# A minibinder at the strand edge of a ribonuclease P protein

The target was the protein component of ribonuclease P from Brachybacterium, part of the enzyme that trims the 5′ ends of precursor tRNAs. Its binding site comprised an exposed β-strand, neighbouring loops and flanking helices rich in arginine.

Target sequence: MNWSRHRLHTAQQFRTASRRGVRAARSHVVAHLVLRTEGPQEARVGFVVSTKVGNSVIRHRVTRRLREITRAHLAEIPESSDLVLRTLPGIQDVPFAELEEQVVGALSSARRKLERRGARSSSEGSSAAASAPAPGPRA

The 80-residue starting binder: MSEDEIYEALKKLEKRLKNDLKEALYFDAADGDFEQLELSKNATEEDAEELASFLRSLGIKRIEIYKEGDIWYLNYYYNQ

Computed backbone of the complex, before any changes:
């Protein structure tokens, strides 16, 4: 599998997920999850690690662990979505199995919130489909 | 210069010039990893530009400055 297709690319994509995405947190990780309106169907993942977690060696180790977890659970991330995992202090000392539980749990909670948001948007948008002269609500 | 060396140099500049660097975040981005500096709520655009000038003096080529809400942010790309 070409993992590069599943990475966030730009600062703007990170900002969009943080500002417009749903948020779910566990003790050491925060998930931001947003649906894209354009672009590829592949889910994409990005990581944000504070200097409060440790020096560059420690931060890159944490990033690798989070990447391994998200790679193993890629099928659980919605298509056409961007996922940002942000670290909280102390994450550097969490055993891998516990970290995996936190990421999976945060992702699960974020998915449920995203589904609820989608249900409301779909309900509001569908009322305009009958007129079809302007596809504005879906456009 | 390494990520840690750049950050330590920024902390020294901040102390000397009274800039308010609140936090630094590392972003794992496919188009280029970057660090984001969050300035304090009292920081101005001039404060951000001063940090950018300092980073350029260290050889950093790509720097982005933007404001979100009342807070100034500076992204720099140390591998580009």
């Amino acid at each position: 599998m070409n993992w590069s297709r599943h990475r966030l690319h730009t600062a703007q994509q990170f900002r969009t997920a943080s500002r417009r995405g749903v948020r779910a947190a566990r003790s050491h990780v925060v998930a931001h999850l947003v649906l894209r309106t354009e672009g590829p169907q592949e889910a994409r993942v990005g990581f944000v690690v504070s200097t409060k977690v440790g020096n560059s060696v420690i931060r890159h180790r944490v990033t690798r662990r989070l990447r391994e977890i998200t790679r193993a659970h890629l099928a659980e991330i919605p298509e056409s979505s961007d996922l940002v995992l942000r670290t909280l202090p102390g994450i550097q000392d969490v055993p891998f199995a516990e970290l995996e539980e936190q990421v999976v749990g945060a992702l699960s909670s974020a998915r449920r919130k995203l589904e609820r948001r989608g249900a409301r948007s779909s309900s509001e948008g569908s009322s305009a489909a009958a007129s079809a002269p302007a596809p504005g609500p879906r456009a | 210069m390494s990520e840690d060396e750049i950050y330590e140099a920024l902390k020294k500049l901040e102390k000397r010039l009274k800039n308010d660097l609140k936090e630094a975040l590392y972003f794992d981005a496919a188009d280029g990893d970057f660090e984001q500096l969050e300035l304090s709520k009292n920081a101005t655009e001039e404060d951000a530009e001063e940090l950018a000038s300092f980073l350029r003096s260290l050889g950093i080529k790509r720097i982005e400055i933007y404001k979100e809400g009342d807070i100034w942010y500076l992204n720099y790309y140390y591998n580009q």

All structures and outcomes were computed rather than measured, with each effect resting on a model's assessment of the predicted interface.

In the starting complex, the binder's first strand ran alongside the target's strand, with binder A24, Y26 and D28 forming backbone hydrogen bonds to target T51, V49 and F47, respectively. The following binder loop lay against target R7 to H9, while the binder's first helix met target S56, R59 and H60. Each candidate carried one mutation and was compared with the incumbent, the best design up to that point.

## The binder loop and the strands around it

The first candidate, D33L, was predicted to diminish binding greatly. The binder's loop aspartate had only grazed target R7, and leucine found no lasting partner. Elsewhere, binder Y26 shifted from target V49 to T51 and R59, and binder E35 lost its salt bridge to target R59. Removing a negative charge near an arginine may have been costly, although so faint a contact hardly explained the size of the effect.

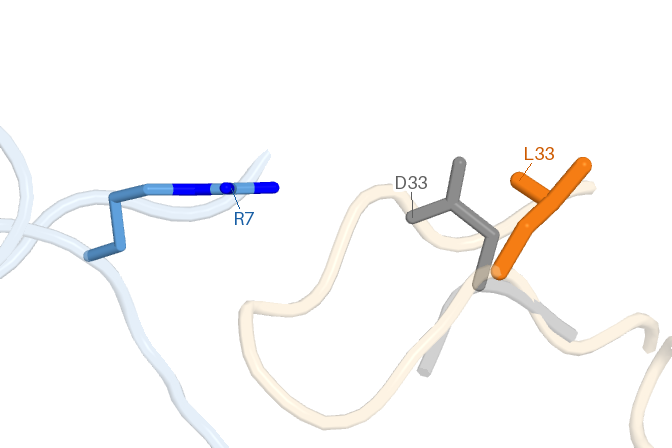
Binder mutation D33L is shown near target R7, with the old side chain in gray, the new one in orange and target residues in blue. These views use one predicted model apiece and draw its polar contacts as dashes; the description keeps to bonds found in a majority of the models.

With F34W, computed binding went down sharply. Phenylalanine in the binder's second strand had rested on target A11, whereas tryptophan also reached T10 and F14. Binder A29 gained contacts with target R7, H9 and F14 as well. The extra contact brought no benefit, perhaps because the larger ring crowded this corner of the site.

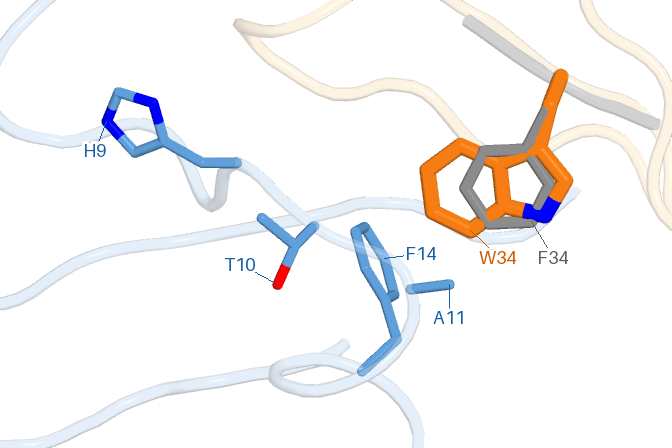
Binder mutation F34W is shown with target H9, T10, A11 and F14.

The A29E candidate was far less likely to bind, by the model. Alanine in the binder loop had sat just within reach of target R7, L8, H9 and F14. The variant could not be placed reliably on the target, so its contacts were unknown. A space suited to a methyl group plausibly had no room for glutamate.

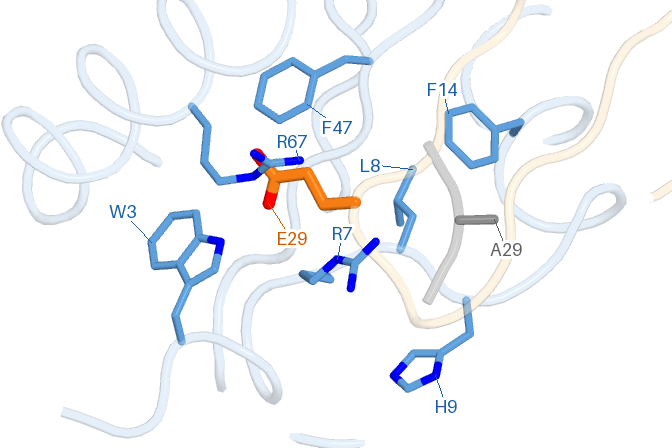
The A29E variant is laid onto the earlier design's pose, among target residues including R7, L8, H9 and F14.

At the next loop position, A30I was expected to reduce affinity. Like alanine, isoleucine leaned on target R7 and H9 and shared a backbone hydrogen bond with L8. It also reached target S4, but binder D31 lost a hydrogen bond to target H9. The branched side chain may have disturbed its neighbour's alignment.

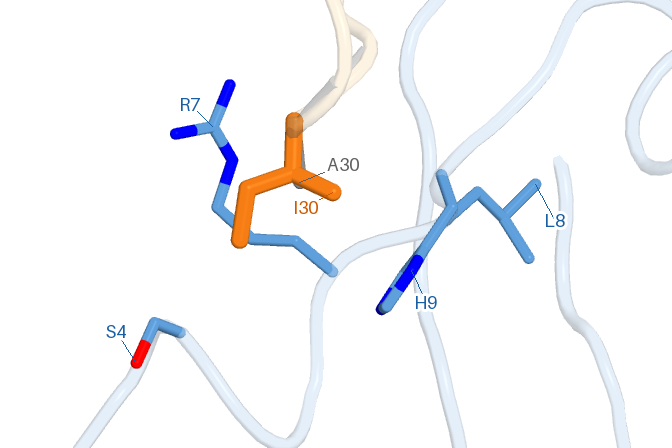
Binder mutation A30I appears beside target S4, R7, L8 and H9.

I71L left computed binding essentially unchanged. Neither isoleucine nor leucine at this position in the binder's fourth strand kept up any contact with the target, consistent with a conservative exchange away from the interface. The mutation was not retained.

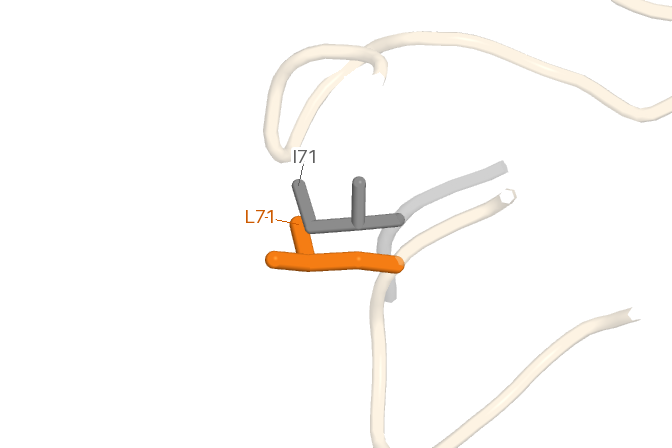
Binder mutation I71L is shown with no target residue close enough to be drawn.

D28Y was predicted to diminish binding severely. In the binder's first strand, aspartate had formed salt bridges with target R7 and R67, paired with the backbone of F47 and lain against F47 and T63. The model found no dependable arrangement for the tyrosine variant. This particular binder may have relied on those charge pairs to settle into place, and the starting design remained the incumbent.

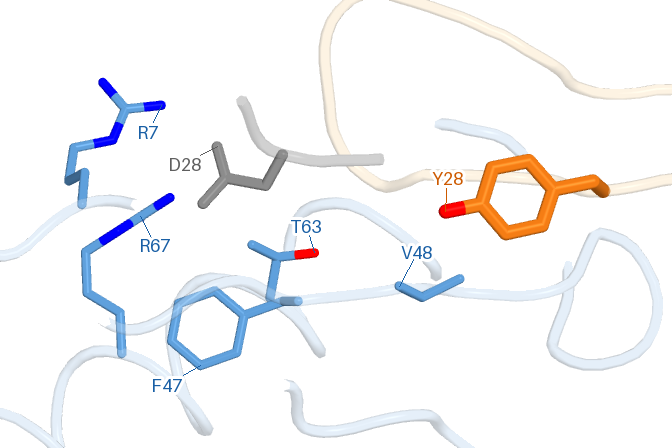
The D28Y variant is laid onto the earlier design's pose, with target R7, F47, V48, T63 and R67.

## The periphery and the paired strand

N19F was predicted to boost binding greatly, and this candidate became the incumbent. Neither asparagine nor phenylalanine at this binder loop position held a contact with the target. Elsewhere, binder E3 settled against target H60 and binder D33 formed a salt bridge with target R7, while binder A24 lost a hydrogen bond to target T51. Direct contact did not explain the gain, which may have come from an effect on the binder's own conformation.

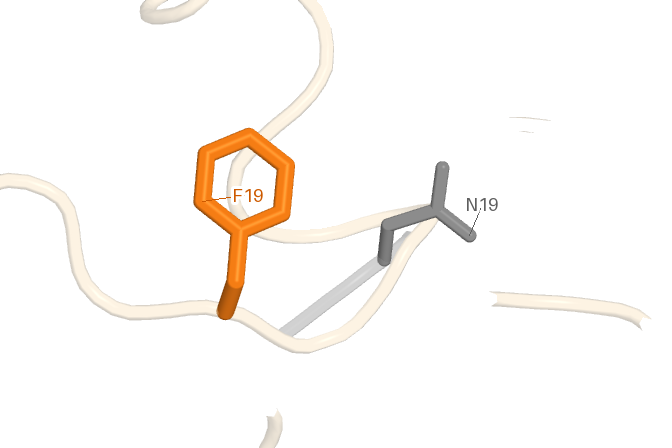
Binder mutation N19F is shown with the old binder laid onto the new pose and no target residue near enough to be drawn.

Added to this incumbent, A24G made no appreciable difference to expected affinity and was set aside. Glycine preserved the first strand's backbone pairing with target T51 and added a hydrogen bond to that residue, while binder E23 gained contacts with target S50 and K52. Recognition here seemed to run through the main chain, leaving the methyl group dispensable.

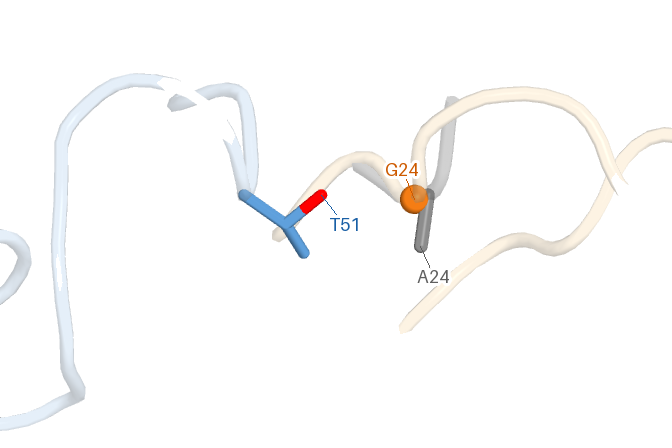
Binder mutation A24G is shown next to target T51.

The E68N candidate was about as likely to bind as the incumbent, by the model. On the binder's third strand, a salt bridge to target R19 gave way to a hydrogen bond with the same arginine. A neutral polar partner apparently sufficed, but it offered no advantage, and glutamate stayed.

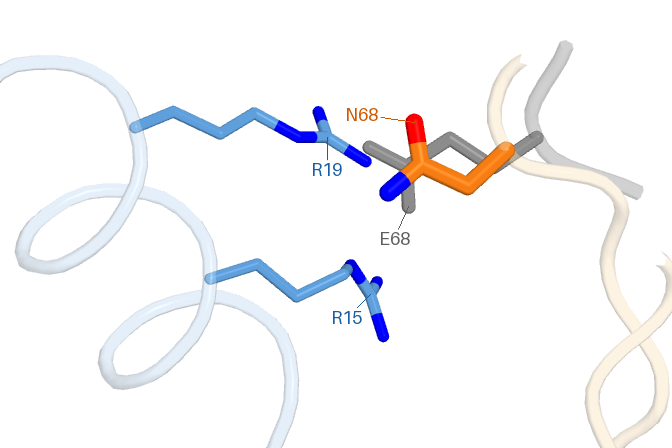
Binder mutation E68N appears with target R15 and R19.

F27W was expected to reduce affinity substantially. Both rings, projecting from the binder's first strand, lay against target F14 and V48. With tryptophan, however, binder D31 lost a hydrogen bond to target H9, and binder D33 lost its salt bridge to target R7. The hydrophobic patch may have accommodated the larger indole only at the expense of the adjoining binder loop.

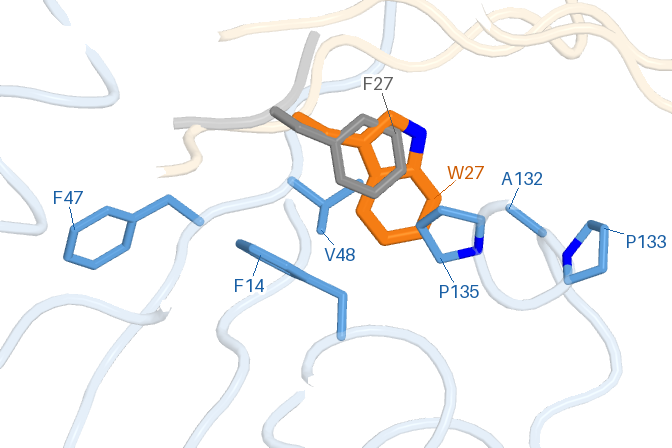
Binder mutation F27W is shown among target residues including F14, F47 and V48.

## The flanks at target H9 and R59

Computed binding went down steeply with A29T. Where the binder's alanine had merely brushed the target, threonine pressed against target H9 and F14, with hydrogen bonds to R7 and the backbone of H9. As with glutamate, excess bulk was a plausible cause, and the new hydrogen bonds evidently did not compensate.

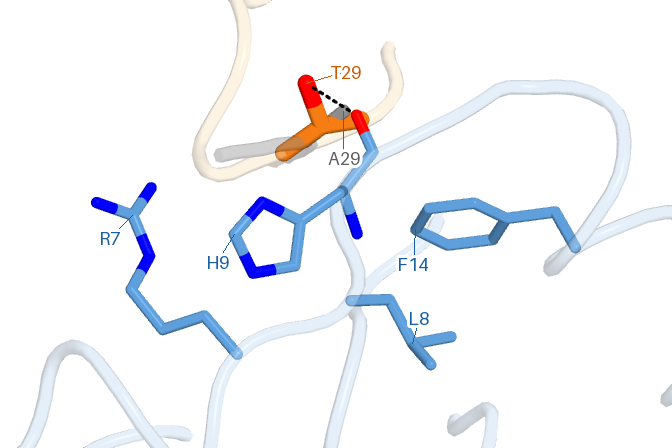
Binder mutation A29T is shown with target R7, L8, H9 and F14.

E35I was expected to enhance affinity, and it joined N19F in the incumbent. Glutamate in the binder's second strand had formed a salt bridge with target R59, whereas isoleucine only skimmed T51 and R59. In the binder's first helix, D4 now paired with that arginine and rested on target S56, and Y7 gained a hydrogen bond to target T51. Better seating of the helix may have outweighed the losses, which included binder E3's packing against target H60 and binder D33's salt bridge to target R7.

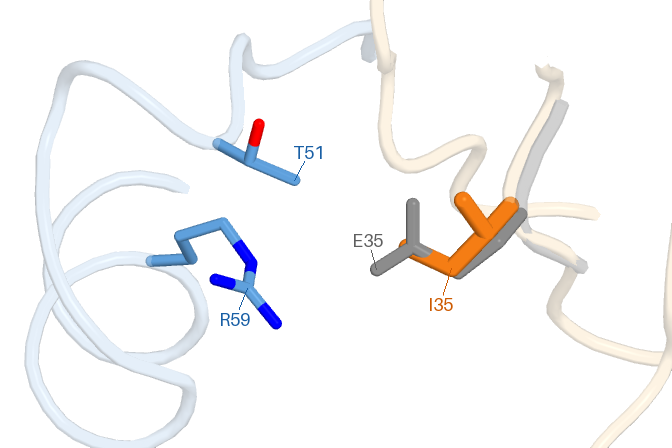
Binder mutation E35I appears near target T51 and R59.

A29I made the new incumbent much less likely to bind, by the model. In place of alanine's glancing contacts, isoleucine bore against target H9, T10 and F14. Binder D31 lost a hydrogen bond to target H9, and the binder helix lost the D4 salt bridge and Y7 hydrogen bond it had just acquired. That a hydrophobic residue also fared poorly pointed to size more than polarity.

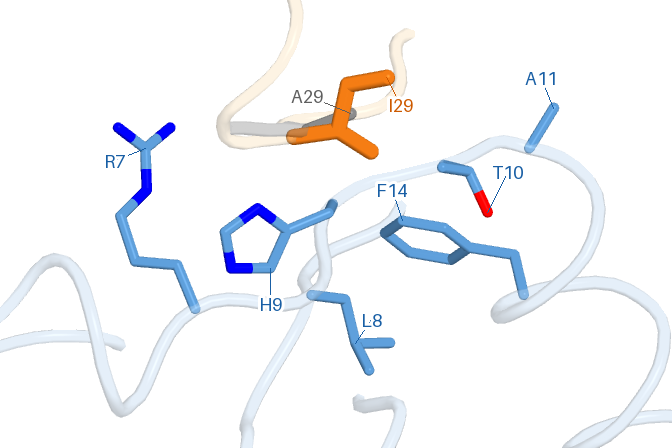
Binder mutation A29I is shown against target R7 to A11 and F14.

The charge reversal E3R was predicted to diminish binding. Glutamate in the binder's first helix had touched target S56, formed a salt bridge with R59 and hydrogen-bonded to H60. Arginine kept only a marginal contact with target S56, and binder D4 and Y7 lost interactions with target S56 and T51, respectively. A positive side chain was probably unwelcome beside this basic target helix.

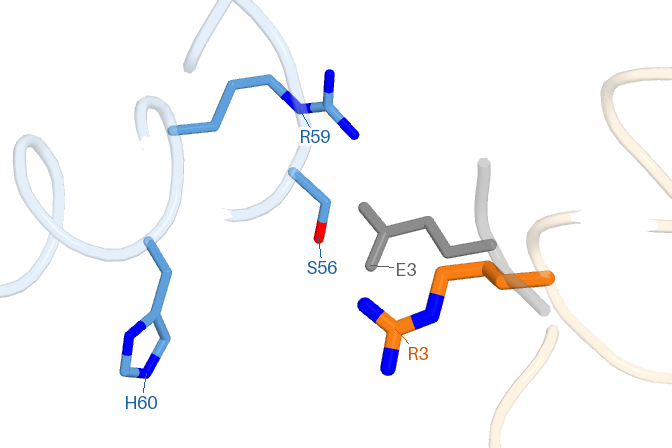
Binder mutation E3R is shown with target S56, R59 and H60.

When A29E was tried on the incumbent carrying N19F/E35I, computed binding again went down sharply. This time the complex could be modelled, with glutamate extending beyond alanine's light contacts to lie on target H9, T10 and F14 and hydrogen-bond to the backbone of A11. Binder D31 lost its hydrogen bonds to target H9, including the backbone pairing, which suggested that the longer residue had pushed the loop out of position.

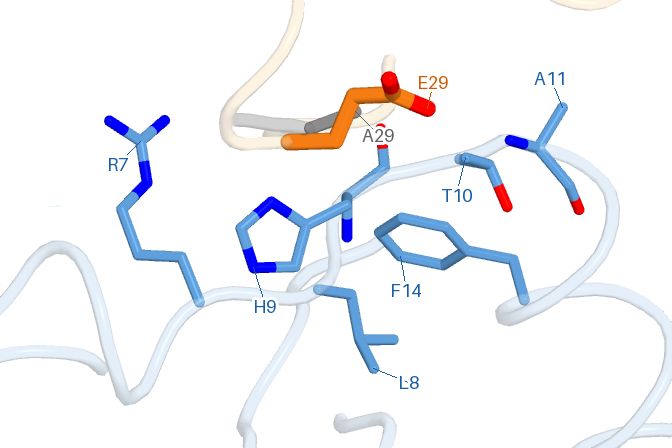
Binder mutation A29E appears among target R7 to A11 and F14.

## Along the target strand from F47 to T51

On the same incumbent, A24G had no clear effect on predicted binding and was not kept. Glycine lacked alanine's packing against target T51 but preserved the hydrogen bonds to it, and binder E23 gained a salt bridge with target K52. Once more, the backbone appeared to matter more than the side chain.

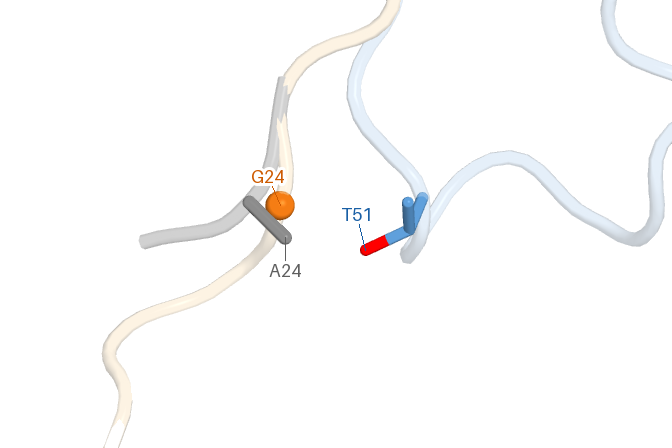
Binder mutation A24G is shown beside target T51.

D28Y, now in the N19F/E35I background, left expected affinity about level and was not adopted. Tyrosine gave up the salt bridges to target R7 and R67 but kept the backbone pairing with F47 and spread across F47, V49, H60 and T63. Broader packing may have replaced the charge pairs. The contrast with the starting design suggested that the intervening mutations had made the interface more tolerant, although neither could be credited alone.

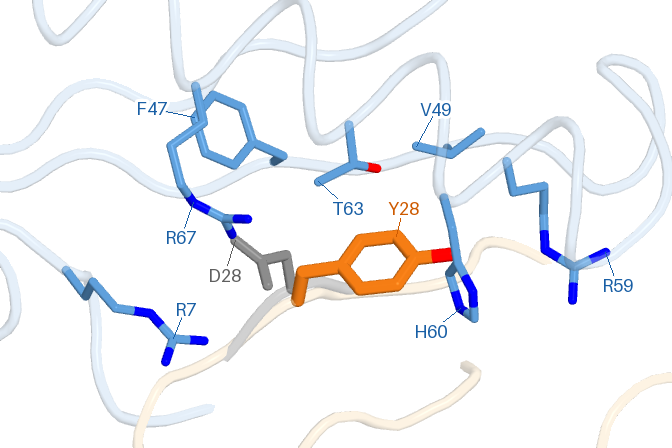
Binder mutation D28Y is shown with target R7, F47, V49, R59, H60, T63 and R67.

With Y26D, computed binding held roughly steady, and the incumbent stood. The binder's tyrosine had lain on target V49 and H60 and hydrogen-bonded to H60. Aspartate retained the backbone pairing with target V49 and formed a salt bridge to R59, while binder D4 lost its own bridge to that arginine. The target residue seemed simply to have exchanged one acidic partner for another.

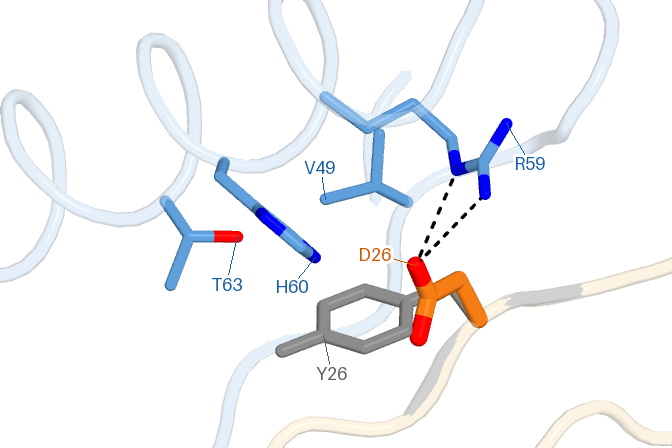
Binder mutation Y26D appears with target V49, R59, H60 and T63.

## The interface as a whole

The best design of the series carried N19F/E35I. By the model, it was far more likely to bind than the starting design, and its interface was predicted with confidence.

Its sequence: MSEDEIYEALKKLEKRLKFDLKEALYFDAADGDFIQLELSKNATEEDAEELASFLRSLGIKRIEIYKEGDIWYLNYYYNQ

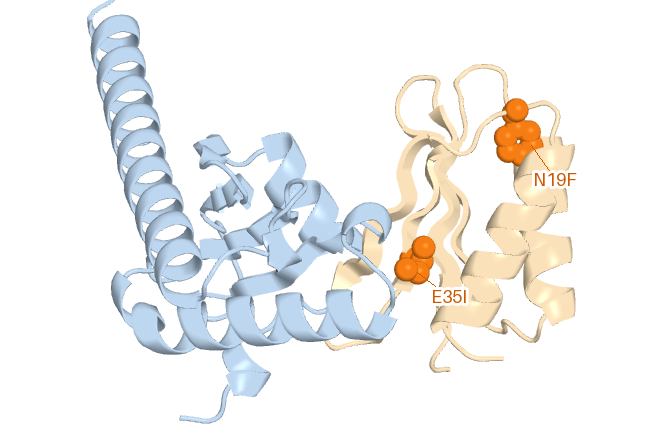
The whole final complex is shown with the target in pale blue, the binder in pale orange and the side chains changed by N19F/E35I as orange spheres.

The predictions favored a binder that extended the target's sheet through the backbones of binder positions 24, 26 and 28. The side chains there had some latitude, with alanine or glycine serving at 24 and tyrosine or aspartate at 26. Aspartate was the safer choice at 28, since tyrosine was tolerated only alongside N19F/E35I. Around the strand, acidic residues matched the basic surface, with binder E3 and D4 facing target R59, although either glutamate or asparagine at binder position 68 suited target R19. Not every salt bridge deserved keeping, as isoleucine was preferred to glutamate at binder position 35. That preference, like the one for phenylalanine at binder position 19, seemed to act indirectly.

Near target R7 to F14, the predictions favored a close fit without added bulk: phenylalanine at binder positions 27 and 34, alanine at 29 and 30, and a loop that kept binder D31 hydrogen-bonded to target H9. The binder substitutions to avoid were tryptophan at 27 or 34, isoleucine at 30, leucine in place of D33, arginine in place of E3 and, most consistently, a side chain larger than alanine at 29.